# A minibinder for dihydrofolate reductase from Micrococcaceae

The most distinctive residue at this site is a loop histidine, whose ring can both make hydrogen bonds and lie against aromatic side chains. It belongs to dihydrofolate reductase from Micrococcaceae, the target of a 64-residue minibinder. All the complexes here are computer models, and the binding outcomes are predictions drawn from them, not measurements.

Target sequence: MSAAGSPDGRELASQIGMVWAQTSQGVIGRDGTMPWHVPEDLKHFSALTTGHPVIMGRKTWESFPEKYRPLPGRTNIVVTRQEGWAGTPEAEGAVVVSSLDEALLESQFAPGNAMVWIVGGGEIYRQSMELADVAVVTVIDSDTDGDTYAPELGERWELASSEPDEGWLESKSGTNYRITTWRRTED

Starting binder: LKVIIFYFFEDDDYYYFALSTDKGSFEKKVPKDDDLDFDDAYFEVYEEARERFGDADIRQAIYR

Folding the sequences together gives this model.
Amino acid sequence: MSAAGSPDGRELASQIGMVWAQTSQGVIGRDGTMPWHVPEDLKHFSALTTGHPVIMGRKTWESFPEKYRPLPGRTNIVVTRQEGWAGTPEAEGAVVVSSLDEALLESQFAPGNAMVWIVGGGEIYRQSMELADVAVVTVIDSDTDGDTYAPELGERWELASSEPDEGWLESKSGTNYRITTWRRTED
Amino acid sequence: LKVIIFYFFEDDDYYYFALSTDKGSFEKKVPKDDDLDFDDAYFEVYEEARERFGDADIRQAIYR
Repeated sequence: MSAAGSPDGRELASQIGMVWAQTSQGVIGRDGTMPWHVPEDLKHFSALTTGHPVIMGRKTWESFPEKYRPLPGRTNIVVTRQEGWAGTPEAEGAVVVSSLDEALLESQFAPGNAMVWIVGGGEIYRQSMELADVAVVTVIDSDTDGDTYAPELGERWELASSEPDEGWLESKSGTNYRITTWRRTED
Repeated sequence: LKVIIFYFFEDDDYYYFALSTDKGSFEKKVPKDDDLDFDDAYFEVYEEARERFGDADIRQAIYR
């Protein structure tokens, strides 16, 4: 439509975040799982996302055990271009869309949409780099090998905070970790 | 055999986990109390996985 009806009446109230955990070398997975035990990160993820819409790719959705999806307390929005998938039993409980743009629009009808979380996988993170306002990244002090890697935050992203300010927290597992928050700079 | 610990829910009374394998998943819930934090609950589930599945490769699920 006309550019004259421009954005004064259009409200994008949502903050858009990405959240993941990676090793210091950027590994986020091996064979669809992580070879570490940092339960503090599981609790952190749940605390961060519960009450807000979450956006994910189909493979991430399918990685949840069927009986335990959708993740409770969160509208689960699943992006896929696979025709017919929305009509399958596999999709039960998901809000299915065909693009990240549609996912963001759909999130505007979900509870807690002042904040919207992108939870993976790698392709969805890559698409989100130019859209997200914040990235919350757990860094695991491990040199384990992997087959799946985090996107690299580009030059437009700057570290906003780190917990702890310096060094590491120690998990009860003995594995060191820290939680970093990155924000995209404006042009 | 891989056994994946999946944390999916909590309410006022319990933390809820699943132990996921290629043959299915099993719910495990751990009662909340003042002497048990989430990390303790996680490692109770981990030890149950070790007891139930022996030499299994026990992994953590993370959204990615």

That histidine is the target's His37, and the binder's helix lies across it and the nearby Pro39 and Leu42. The binder's sheet reaches the target's Pro65, Tyr68 and Pro72, while its C-terminal strand runs beside Thr33 and Met34. Each candidate is built on the working design, meaning the best so far, and compared with it.

## The helix and the strands beside it

When the changes alanine 18 to glycine and phenylalanine 38 to leucine are introduced together, the complex is predicted to be much weaker. The binder's Phe38 covers the target's Pro39, Leu42 and Lys43, whereas leucine reaches only Lys43. On the second strand, glycine gives up most of alanine's contact with the target's Tyr68 and may also loosen the sheet. Either change could be responsible, and neither is kept.

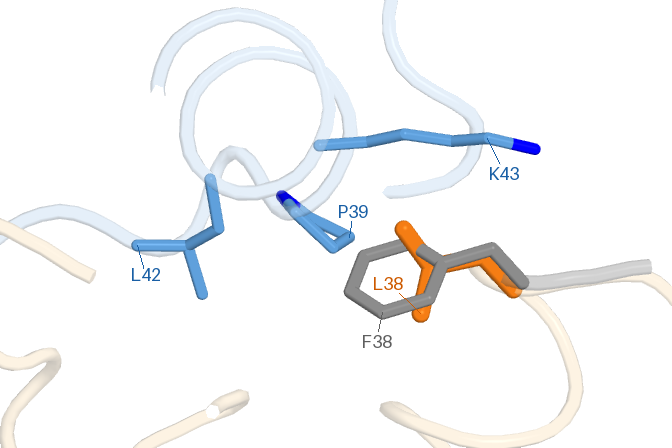
Phenylalanine 38 to leucine, with the old side chain in gray, the new one in orange and the target's Pro39, Leu42 and Lys43 in blue. Here and below, any dashes link polar atoms that lie close in one sampled model; only those that persist from model to model count as bonds in the text.

Should the binder carry glutamine 60 to methionine, its predicted affinity will hold roughly steady. This fourth-strand residue keeps its backbone hydrogen bond to the target's Met34. Methionine trades a hydrogen bond to the target's Val38 backbone for nonpolar contact with that residue and leaves Trp36, an apparently even exchange. Glutamine stays.

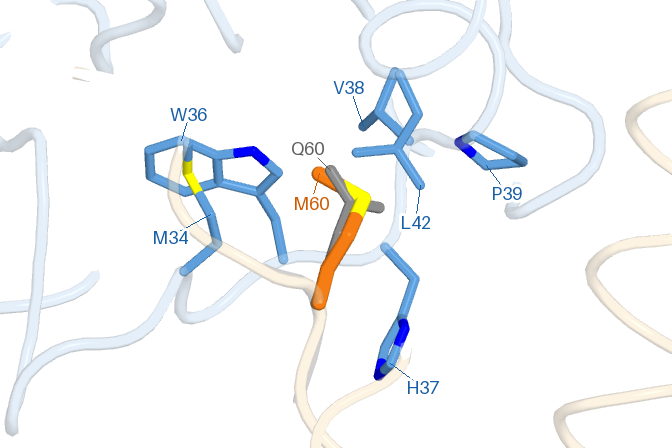
Glutamine 60 to methionine, beside the target's Met34, Trp36, His37, Val38 and Leu42.

For the binder carrying lysine 2 to asparagine and phenylalanine 43 to isoleucine, association is predicted to be less favorable than for the working design. Neutral asparagine cannot keep the first strand's salt bridge to the target's Asp31. In the helix, isoleucine touches the target's Lys172 and Ser173 but lets go of His37 and Pro39, which the flat ring covers. Both losses are plausible causes, and the pair is dropped.

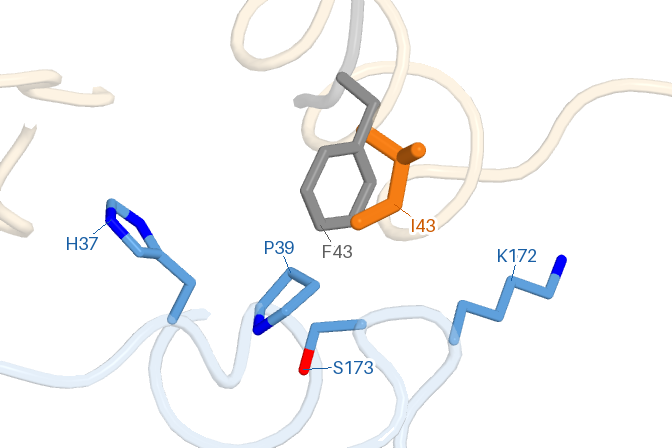
Phenylalanine 43 to isoleucine, among the target's His37, Pro39, Lys172 and Ser173.

The interaction made by the phenylalanine 38 to glutamate variant is predicted to lose a great deal of strength. No reliable bound arrangement emerges, so there are no new contacts to inspect. A carboxylate is probably a poor cover for the target's Pro39 and Leu42, even with Lys43 nearby. This lone change shows that the position matters, and phenylalanine remains.

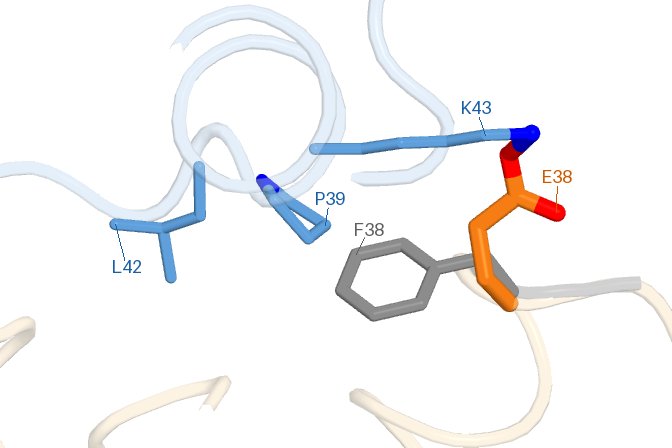
Phenylalanine 38 to glutamate, shown with the target's Pro39, Leu42 and Lys43.

## The first two strands

With phenylalanine 9 to tyrosine, the modeled complex is about as tight as before. Either ring rests against the target's Pro72, and the added hydroxyl finds no partner on the target. The change is not adopted.

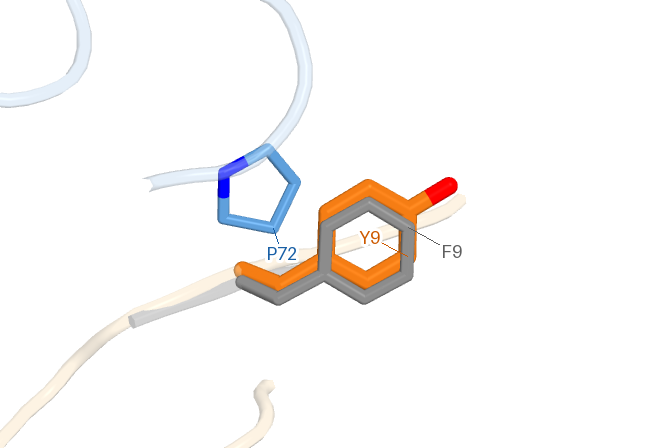
Phenylalanine 9 to tyrosine, next to the target's Pro72.

Give the binder glutamate 10 to tyrosine and tyrosine 15 to phenylalanine, and its expected affinity falls sharply. Both original residues only graze the target's Lys43. Afterward, the binder's Tyr10 brushes the target's Ser46 and its Phe15 makes no lasting contact. Such marginal contacts hardly explain the drop, though the binder's Tyr42 and Phe43 also stop resting against the target's His37, which suggests a wider shift. Both changes are discarded.

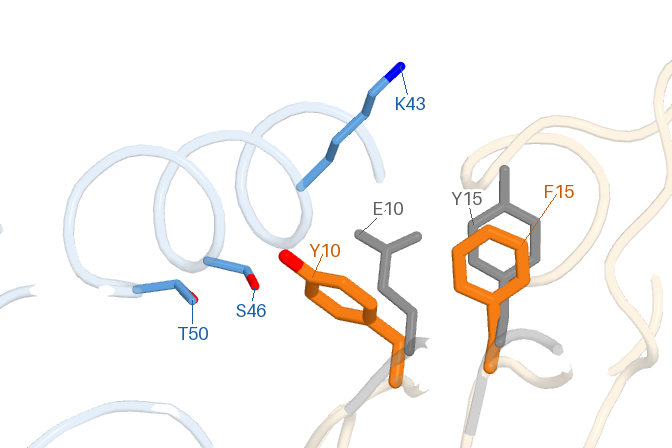
Glutamate 10 to tyrosine and tyrosine 15 to phenylalanine, near the target's Lys43, Ser46 and Thr50.

## The C-terminal strand and tail

For the candidate with isoleucine 62 to serine, the prediction favors association over that of the working design. Isoleucine in this tail position touches the target's Met34 and Trp36, while serine sits against Thr33 and Met34. Elsewhere, the binder's Phe8 gains the target's Pro65 and Leu71, although its Arg64 loses hydrogen bonds. A small polar residue may let the binder settle more comfortably along this loop. Ser62 joins the working design.

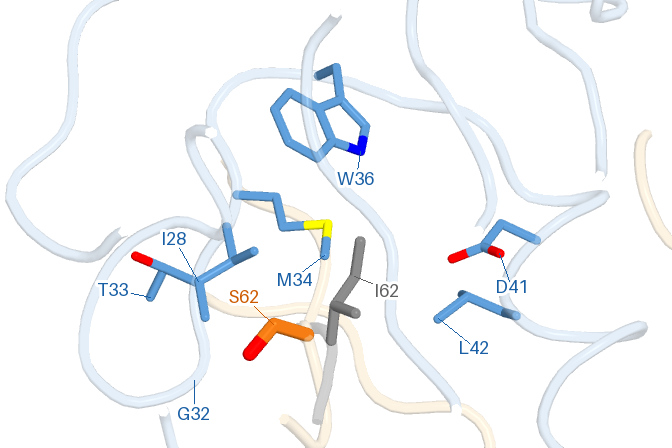
Isoleucine 62 to serine, beside the target's Thr33, Met34 and Trp36.

Tried on this new background, the glutamine 60 to methionine variant keeps about the same predicted strength. Methionine again gives up the hydrogen bond to the target's Val38 backbone, here adding side-chain contact with Met34 and His37. The backbone pairing with Met34 survives, and may matter more than the choice between these similarly long side chains. Glutamine is retained.

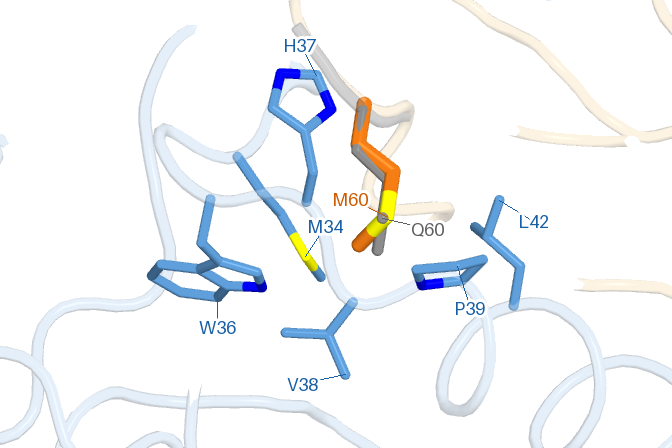
Glutamine 60 to methionine, with the target's Met34, His37, Val38 and Leu42.

## The sheet and the start of the helix

When lysine 2 to arginine and tyrosine 7 to phenylalanine go in together, the computed complex is tighter. In the working design, the binder's Lys2 now merely skims the target's Thr33, and arginine restores the salt bridge to Asp31, perhaps helped by its broad charged tip. The binder's Phe7 keeps tyrosine's contacts with the target's Leu42, Lys43 and Ser46, so the hydroxyl seems dispensable. Both changes are carried forward, and the credit cannot be divided.

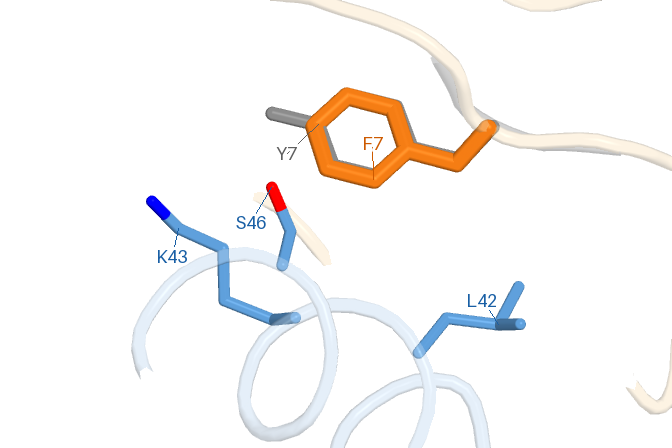
Tyrosine 7 to phenylalanine, against the target's Leu42, Lys43 and Ser46.

If the binder takes serine 20 to tyrosine and glutamate 27 to valine, its predicted affinity drops steeply. On the second strand, tyrosine makes fuller contact with the target's Pro65, but the binder's Phe8 loses both that proline and Leu71, possibly through crowding. On the third strand, valine still touches the target's Tyr68 but lacks the backbone hydrogen bond seen with glutamate. The working design stands.

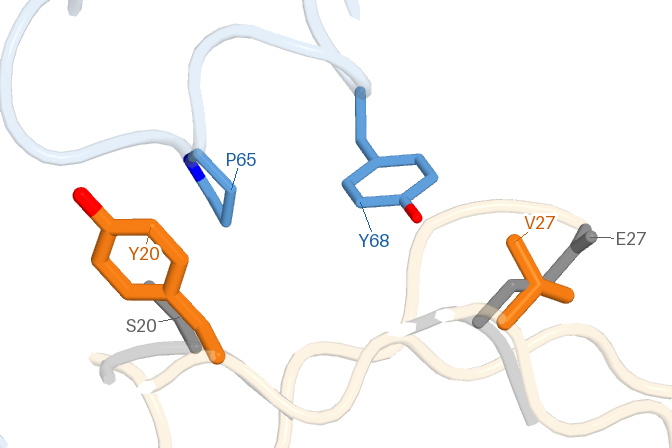
Serine 20 to tyrosine and glutamate 27 to valine, by the target's Pro65 and Tyr68.

With aspartate 39 to alanine in the binder, association is predicted to be more favorable. The aspartate, early in the helix, sits close to the target's Glu40, putting like charges together. Alanine removes that pairing, suits a helix, and still touches the target's Pro39 and Lys172. Relief of repulsion is the likely explanation, and Ala39 is kept.

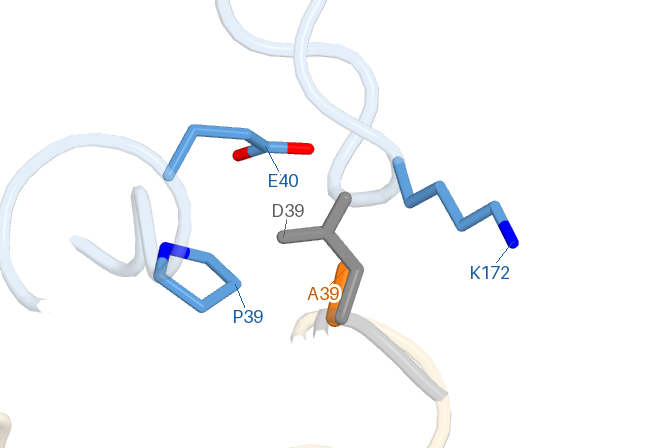
Aspartate 39 to alanine, near the target's Pro39, Glu40 and Lys172.

The variant combining serine 20 to alanine and glutamate 27 to valine loses strength in the prediction. The binder's Ser20 now rests against the target's Pro65, and alanine weakens that contact. Valine once more lacks the backbone hydrogen bond to the target's Tyr68. Its presence in both pairs casts suspicion on it, but it is never tested alone. Neither change is retained.

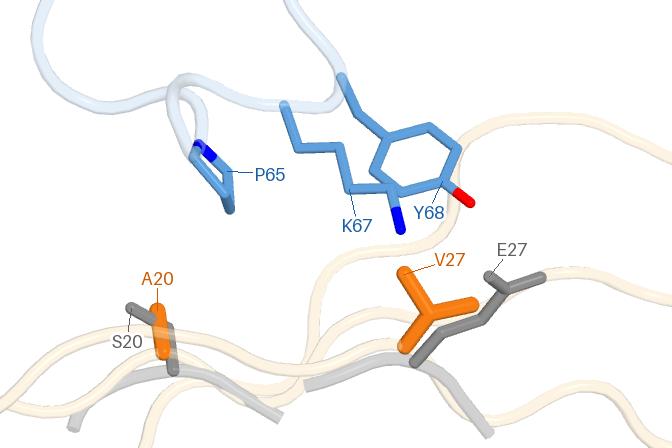
Serine 20 to alanine and glutamate 27 to valine, with the target's Pro65, Lys67 and Tyr68.

Introducing phenylalanine 8 to lysine gives a weaker modeled complex. The first-strand ring spans the target's Tyr68 and Pro72. Lysine keeps Tyr68 and a backbone hydrogen bond to Arg74, and adds a hydrogen bond to the Lys67 backbone, but it leaves Pro72. The binder's Glu27 also loses its bond to the target's Tyr68. The new polar contact apparently cannot repay these losses, so Phe8 stays.

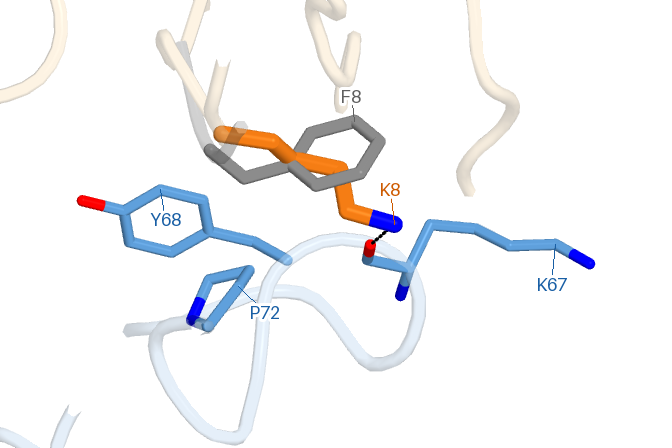
Phenylalanine 8 to lysine, among the target's Lys67, Tyr68 and Pro72.

## Across the helix, sheet and tail

Should the binder carry phenylalanine 38 to tyrosine and tyrosine 42 to glutamate, its expected affinity will fall a long way. The models settle on no trustworthy placement. In the working design, the binder's Tyr42 hydrogen bonds to the target's His37 and, like Phe38, covers Pro39 and Leu42. Putting a charge in place of that ring is probably costly, though the extra hydroxyl at position 38 may contribute. Both changes are set aside.

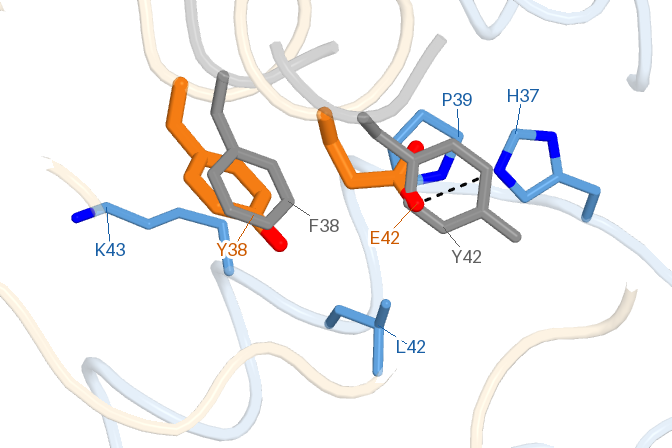
Phenylalanine 38 to tyrosine and tyrosine 42 to glutamate, with the target's His37, Pro39, Leu42 and Lys43.

For the binder with alanine 18 to serine, predicted association is less favorable. Serine still meets the target's Tyr68, but the binder's Glu27 swaps its backbone bond to that tyrosine for a salt bridge with Lys67. Together with the earlier glycine candidate, this suggests that a plain methyl group suits the spot. Alanine remains.

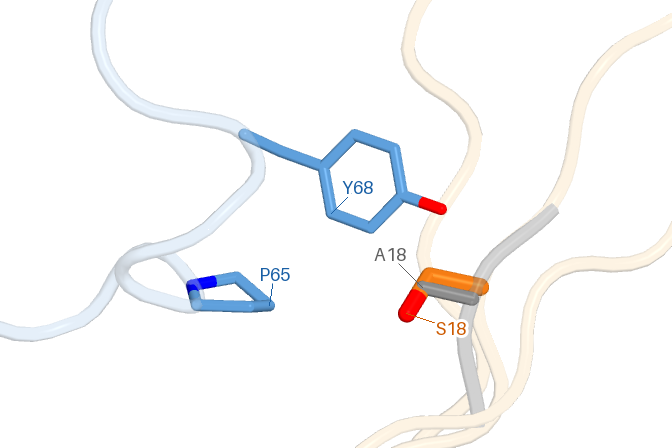
Alanine 18 to serine, beside the target's Pro65 and Tyr68.

The interaction made with arginine 2 to lysine and serine 62 to leucine is computed to lose strength. Lysine hydrogen bonds to the target's Asp31 backbone in place of arginine's salt bridge. Leucine adds the target's Gly32 to its contacts with Thr33 and Met34, yet it brings back bulk where serine outdid isoleucine. Either change could account for the result, and neither is kept.

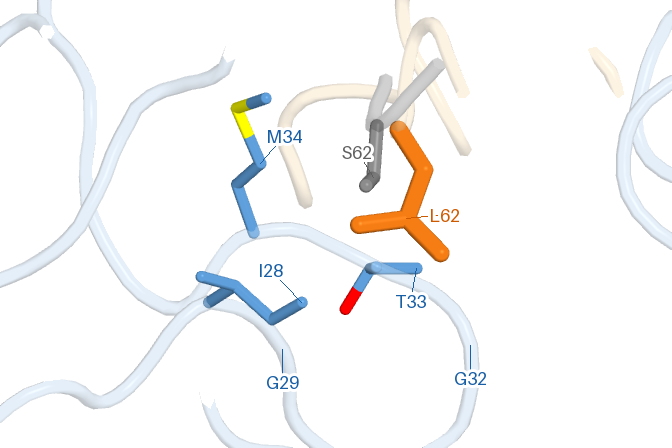
Serine 62 to leucine, near the target's Gly32, Thr33 and Met34.

## The complete interface

The best design carries lysine 2 to arginine, tyrosine 7 to phenylalanine, aspartate 39 to alanine and isoleucine 62 to serine. It is predicted to bind far better than the starting binder, with a confidently modeled interface.

Best design: LRVIIFFFFEDDDYYYFALSTDKGSFEKKVPKDDDLDFADAYFEVYEEARERFGDADIRQASYR

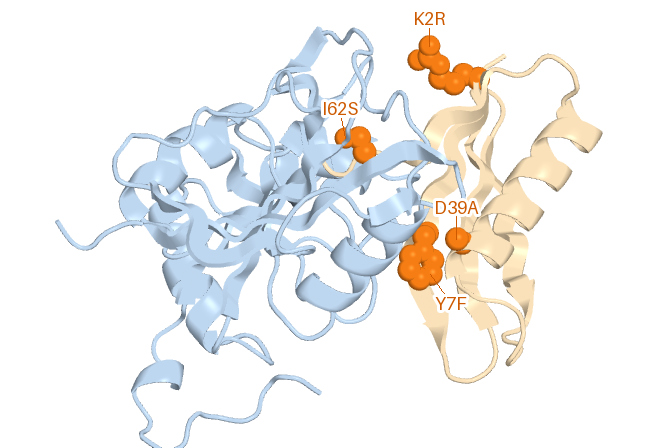
The whole complex, with the target in pale blue, the binder in pale orange and the side chains that differ from the start as orange spheres.

The predictions favor an aromatic helix face, with the binder's Phe38, Tyr42 and Phe43 covering the target's His37, Pro39 and Leu42. Only Phe38 is tested alone, so support for the others is less direct. On the sheet, they favor a ring at binder position 8 and alanine at 18 against the target's Tyr68, with Ser20 and Glu27 left in place. Binder position 9 accepts phenylalanine or tyrosine, and position 60 accepts glutamine or methionine with its backbone paired to the target's Met34.

Around that core, the models prefer small, uncharged residues at binder positions 39 and 62, and Arg2, facing the target's Asp31, in combination with Phe7. They discourage putting an acid beside the target's Glu40, replacing interface rings with charged side chains, and adding bulk to the tail merely to touch more of the target.